Substitutions in a nanobody modelled against Thermoplasmata ThiS

The nanobody covered a largely β-strand surface of the thiamine biosynthesis protein ThiS from Thermoplasmata, where hydrophobic side chains lay among lysines, aspartates and short loops. All structures and changes in binding were computed by structure prediction, and none was measured.

Target sequence: MKVKVHISRTKKIEEIDIDTGTTVEHILKKINLKPDTVIVMKKDKPIPIVDEIKDGEELKIIHVSSGG

Starting nanobody: QVQLVESGGGLVQAGGSLRLSCAASGYTSSILVMGWFRQAPGKEREGVAAMVTSSGMTLYADSVKGRFTISRDKGKNTVYLQMDSLKPEDTATYYCAAVTSGDYFYEFTQWGQGTQVTVSS

Predicted starting complex, target first:
Amino acid sequence: MKVKVHISRTKKIEEIDIDTGTTVEHILKKINLKPDTVIVMKKDKPIPIVDEIKDGEELKIIHVSSGG
Amino acid sequence: QVQLVESGGGLVQAGGSLRLSCAASGYTSSILVMGWFRQAPGKEREGVAAMVTSSGMTLYADSVKGRFTISRDKGKNTVYLQMDSLKPEDTATYYCAAVTSGDYFYEFTQWGQGTQVTVSS
């Protein structure tokens, strides 16, 4: 299973392999982003970091604090 | 597009409070996120607080959690930053910023001119 992640700071789209039960927080850890520094958007709506991600979903990262 | 105008800055003693306002005009329906950033002399600009317009979800920098509150007046497209328990370290130029729809990547591209906050010890 795969998810696309739009990383605004680097202008890159990364495809990340995921397993059933993978959360937004898990994705952020894989790409070395601290959850409390970003807002994660799905289809123009915010998605909590504890929420499960499904195959083929597309996430956009908004950088807010310190790293960004 | 969008124009952002900050107000409410000033000089305040440590322990005091200030409330910043950011009035948005233009294509305000395109705004996805409103945020507050700050920059002190010789330092990089840093994010302070942000709010997602559709849900009201907020995010705060660790250095301001429990002291600062972002809020809004839905009828006037105005966002506020209530700053309580101010410290000299909070001294900076504060900027309002927005993320708008229509870009492939979501980033803060709309910025106000800034308002100065000075906290004396």

Numbering is sequential along each chain and follows no antibody scheme. In the starting model, the binder's CDR3 lay along the target segments H6–I13 and K60–I62, while CDR2 covered target residues D36, V38, I39, P46 and V64. Each variant was built on the current lead, initially the starting design, and compared with it.

(1) The V52→Q, E107→Y variant was assessed first, and its predicted binding was far weaker than that of the current lead. In the lead, V52 of CDR2 rested against target I39 and P46, and E107 of CDR3 formed a salt bridge with target K11. The variant could not be placed reliably, so its contacts were unknown. A polar amide facing a hydrophobic patch and the missing negative charge could each have contributed.

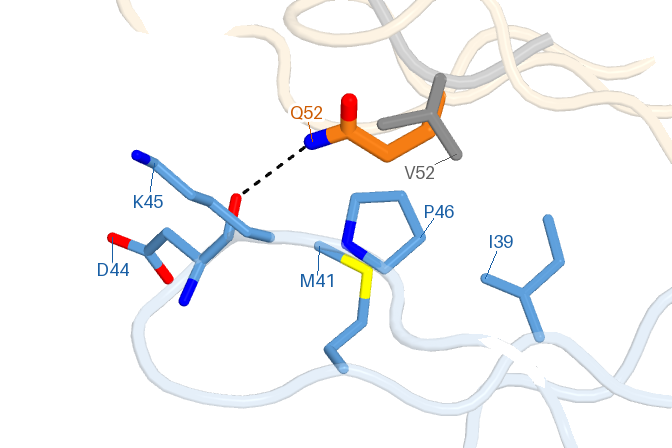
V52→Q near target I39, M41, D44 and P46, with the old side chain gray, the new one orange and target residues blue. These views use one predicted model apiece and draw its polar contacts as dashes; only those that persist from model to model count as bonds in the text.

(2) Relative to the current lead, S55→G with E107→L was predicted to bind worse. The binder's S55, in CDR2, had only grazed target P46, so the salt bridge to target K11, which leucine cannot form, was the more obvious loss. No dependable model of the complex emerged, and added loop flexibility from glycine remained another possible cause.

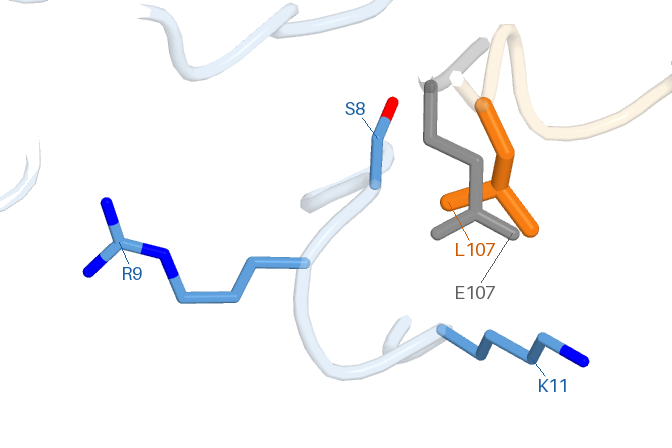
E107→L beside target S8, R9 and K11.

(3) After A50→I and F105→N, the binder was predicted to hold the target far more loosely than the current lead did. The small A50 of CDR2 had touched target V64, and the F105 ring of CDR3 had nestled among target H6, I7, S8, K11, K12 and I13. The variant's position was uncertain. Asparagine would offer little of the ring's nonpolar surface, and isoleucine may have crowded V64.

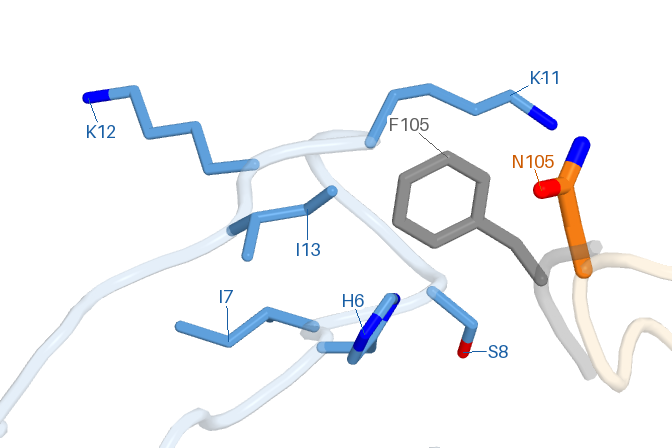
F105→N among target H6, I7, S8, K11, K12 and I13.

(4) For the D103→N, F105→Y variant, computed affinity declined sharply, and no binding geometry could be trusted. The binder's D103, in CDR3, had made only marginal contact with target K60. Tyrosine retains the ring at 105 but adds a hydroxyl, for which the site between target H6 and I13 may have had no room or partner. An effect of neutralizing D103 could not be excluded.

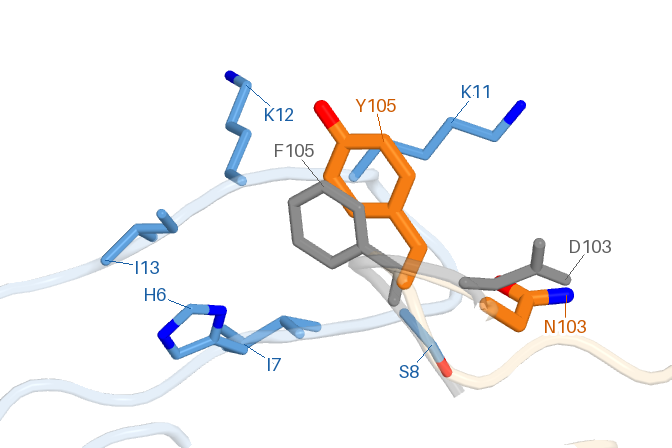
F105→Y and D103→N, with target H6–S8 and K11–I13.

(5) V52→L with L59→G was predicted to impair binding severely. The binder's L59, in CDR2, had spanned target D36, V38, I39 and V64, and glycine leaves no side chain to cover them. Leucine at 52 stays hydrophobic but reaches farther than valine, perhaps too far for the space beside target I39 and P46. Both explanations were inferences, as the model found no convincing arrangement.

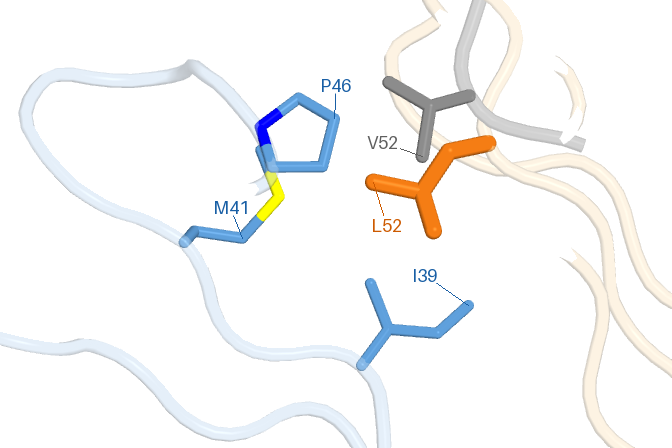
V52→L facing target I39, M41 and P46.

(6) The next variant combined V33→T and F108→L, and was predicted to be a much looser binder than the current lead. V33 of CDR1 had brushed target I39 and I62, while F108 of CDR3 had leaned on I62. Both substitutions would reduce the nonpolar surface offered to that isoleucine, a plausible cost, although the complex was too uncertain to confirm it.

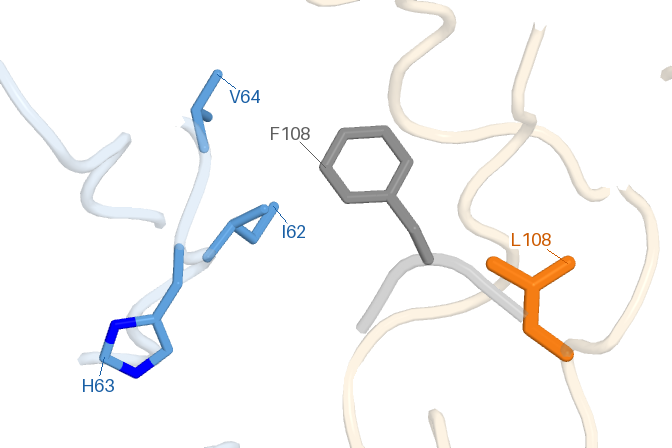
F108→L near target I62, H63 and V64, with the variant superimposed on the earlier design's pose.

(7) The Y106→I, E107→D variant was then assessed, and its modelled binding was weaker than that of the current lead. At CDR3 position 106, isoleucine kept the tyrosine's backbone hydrogen bond to target S8 and its contacts with target M41, K60 and I62, but lost the hydrogen bond to target D44. The shorter D107 touched S8 and no longer paired with target K11, suggesting that reach mattered as well as charge. The binder's F105 also lost target I7 and S8, while its V33 gained contact with target I39.

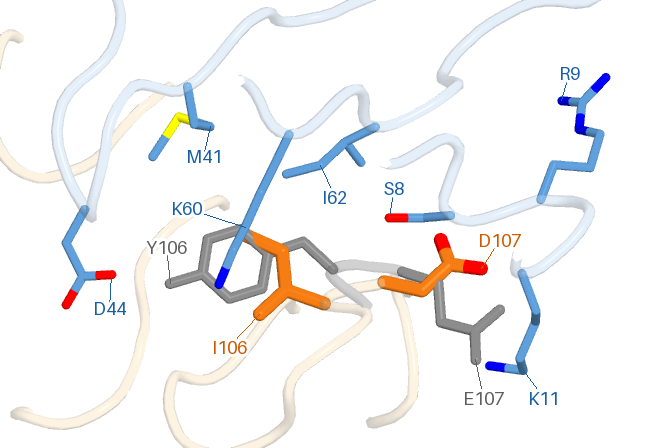
Y106→I and E107→D, with target S8, K11, M41, D44, K60 and I62.

(8) Relative to the current lead, L32→I with Y106→S was expected to bind worse. In CDR1, I32 kept the leucine's contact with target D44 and added target M41. S106 still touched target K60 and I62, but lost M41 and the hydrogen bonds to target S8 and D44. The binder's V33 again gained target I39, and F105 lost target I7 and I13. The small serine apparently left the neighbouring ring less well seated.

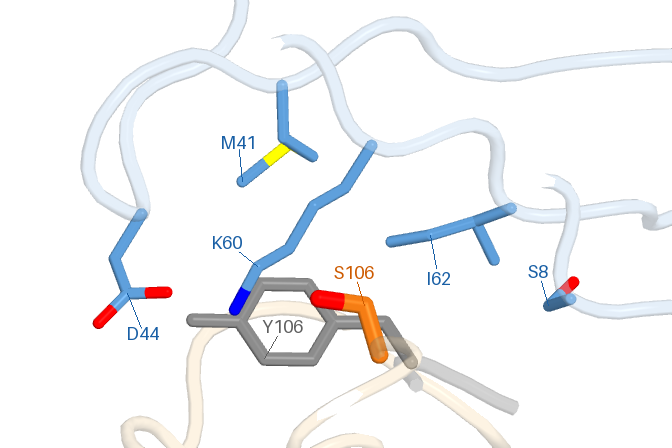
Y106→S with target S8, M41, D44, K60 and I62.

(9) After S55→L and F105→L, the binder was expected to grip the target much more loosely than the current lead did, and its placement was unresolved. Leucine added bulk at 55, where serine had scarcely reached target P46. At 105 it preserved hydrophobicity without the flat ring. Together with the asparagine and tyrosine variants, this suggested that the site around target H6 and I13 favored phenylalanine's particular shape.

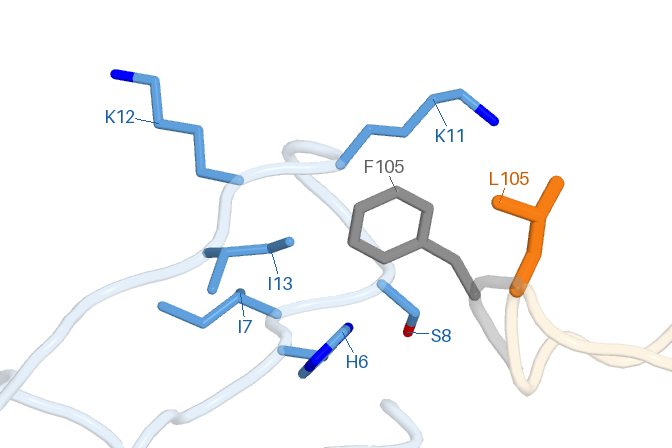
F105→L among target H6, I7, S8, K11, K12 and I13.

(10) For the M57→W, E107→V variant, predicted affinity declined. The flexible M57 of CDR2 had lain across target I39 and P46, where a rigid indole might fit less easily, and valine at 107 could not pair with target K11. Without a reliable model of the complex, neither explanation could be checked.

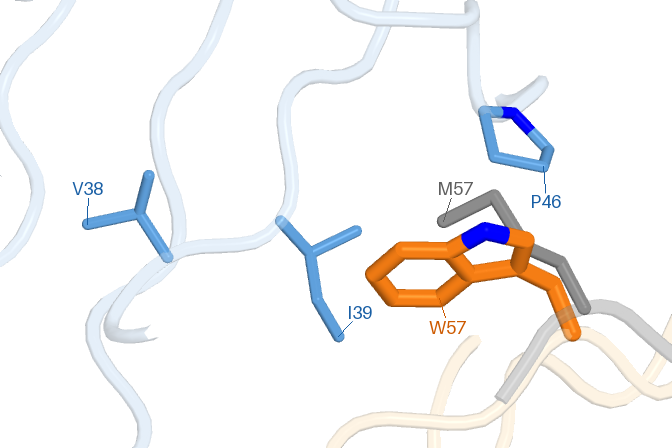
M57→W near target V38, I39 and P46.

(11) T53→V with D103→S was predicted to improve binding. Neither threonine nor valine at CDR2 position 53 made steady contact with the target. The binder's S103 formed a backbone hydrogen bond to target K60, which aspartate had only skimmed. Because the bond involved the main chain, a small, neutral residue may have helped the loop settle, though an indirect effect of V53 was also possible. This variant became the current lead.

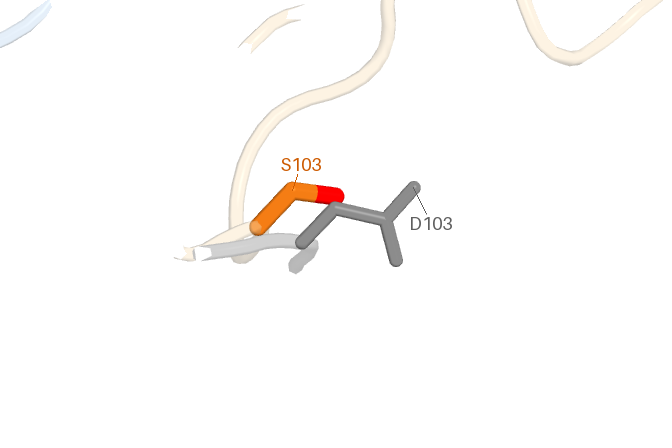
D103→S, with no target residue close enough to be drawn.

(12) The pair L32→Y and L59→G yielded what was predicted to be a far looser binder than the current lead, with no trustworthy orientation. In the lead, L32 touched target D44, and L59 covered target D36, T37, V38 and V64. Tyrosine may have been too large at 32, but a second steep decline with glycine at 59 pointed to a need for that leucine.

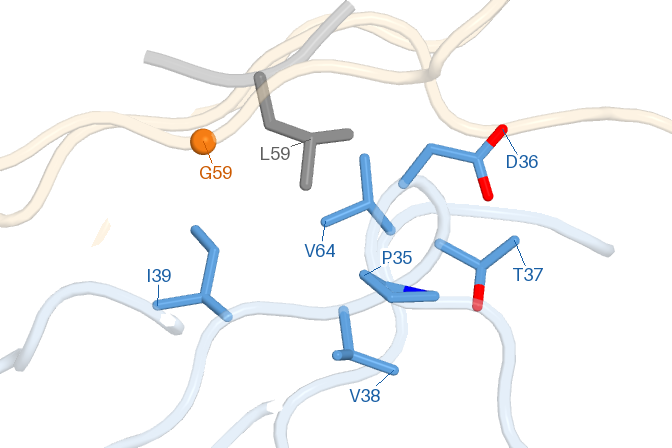
L59→G opposite target D36, T37, V38, I39 and V64.

(13) The V52→F, Y104→D variant was assessed next, and its computed binding was far weaker than that of the current lead. The binder's Y104, in CDR3, had touched target H6 and I13 and made a backbone hydrogen bond to H6. The variant could not be positioned with confidence. Aspartate may have been too short to reach I13, while phenylalanine, like glutamine and leucine before it, may have overfilled the valine's place against target I39 and P46.

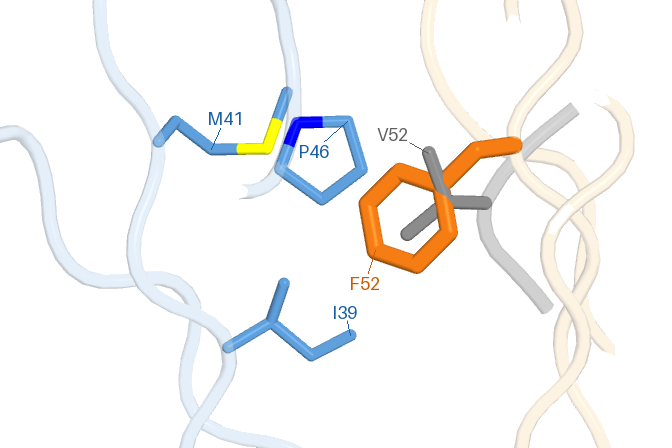
V52→F facing target I39, M41 and P46.

(14) Relative to the current lead, Y104→E with F108→W was predicted to bind better. The binder's E104 retained the backbone hydrogen bond to target H6 and the contact with target I13, but no longer lay against H6. W108 stayed on target I62 and added a hydrogen bond to the backbone of target H63, which an indole NH can donate and phenylalanine's ring cannot. The binder's L59 also regained target I39. The new bond was an attractive explanation, although neither substitution was tested alone. Both were carried forward into the new lead.

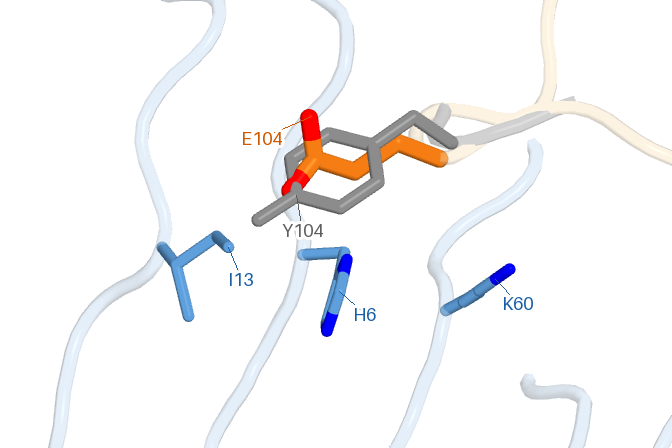
Y104→E with target H6, I13 and K60.

(15) After S54→P and Y106→P, the binder was predicted to hold the target far more loosely than the current lead did. In CDR2, P54 lost the serine's faint contact with target P46. P106 kept the backbone hydrogen bond to target S8 and the contacts with target K60 and I62, but not the bond to target D44. The binder's M57 lost target I39 and P46, and its V33 shifted from target I62 to I39. The prolines may thus have distorted their loops besides removing a hydrogen bond.

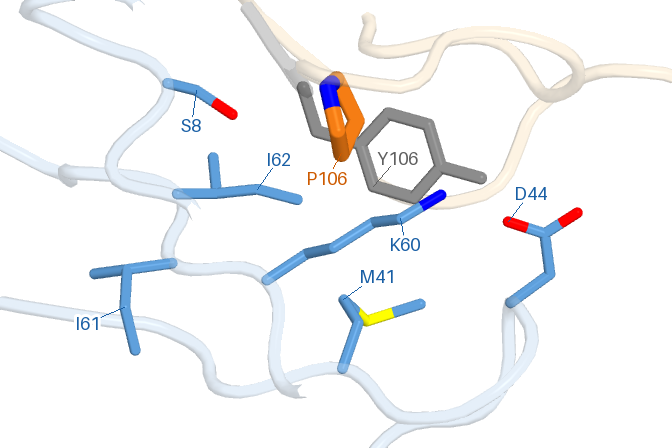
Y106→P with target S8, M41, D44, K60 and I62.

(16) For the S55→A, E107→Q variant, modelled affinity declined. The binder's A55 made fuller contact with target P46 than serine had. Q107 hydrogen-bonded to the backbone of target S8 but, being neutral, lost the salt bridge to target K11. The binder's M57 also lost target I39, and its E104 lost target I13. Since glutamine nearly matches glutamate in size, the result suggested that the charge itself mattered.

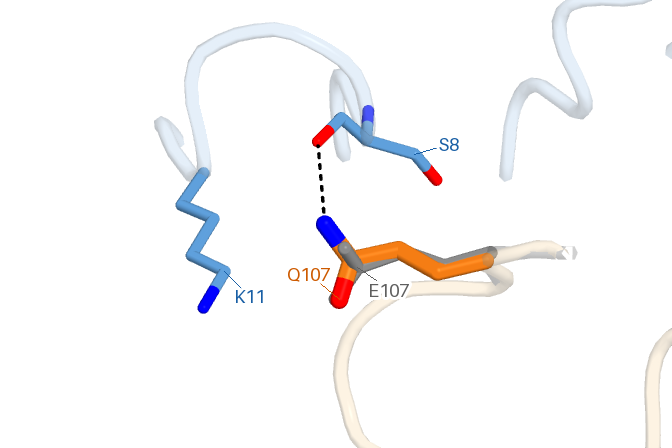
E107→Q beside target S8 and K11.

The best design overall was variant 14, carrying T53→V, D103→S, Y104→E and F108→W. It was predicted to bind far better than the starting design, with moderate confidence in the modelled interface.

Final nanobody: QVQLVESGGGLVQAGGSLRLSCAASGYTSSILVMGWFRQAPGKEREGVAAMVVSSGMTLYADSVKGRFTISRDKGKNTVYLQMDSLKPEDTATYYCAAVTSGSEFYEWTQWGQGTQVTVSS

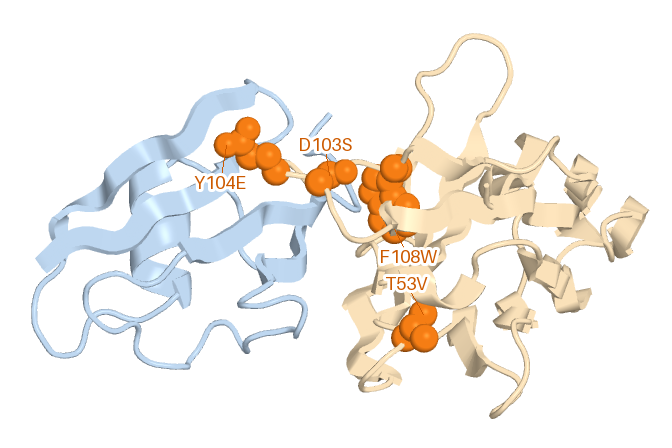
The whole final complex, with the target pale blue, the binder pale orange and the side chains that differ from the start as orange spheres.

Although every substitution was tested as part of a pair, the predictions favored a consistent set of features. In the binder's CDR3, these were phenylalanine at 105 between target H6 and I13, tyrosine at 106 to reach target D44, and glutamate at 107, long and charged enough to pair with target K11. Tryptophan at 108 covered target I62 while bonding to the H63 backbone. Positions 103 and 104 supplied backbone hydrogen bonds to target K60 and H6, with serine and glutamate in the best combination. In CDR2, the models favored compact valine at 52 and flexible methionine at 57 against target I39 and P46, with leucine at 59 spanning target D36–I39 and V64. They disfavored variants that enlarged 52, stripped the side chain from 59, shrank 108, replaced any of residues 105–107, or put prolines at 54 and 106.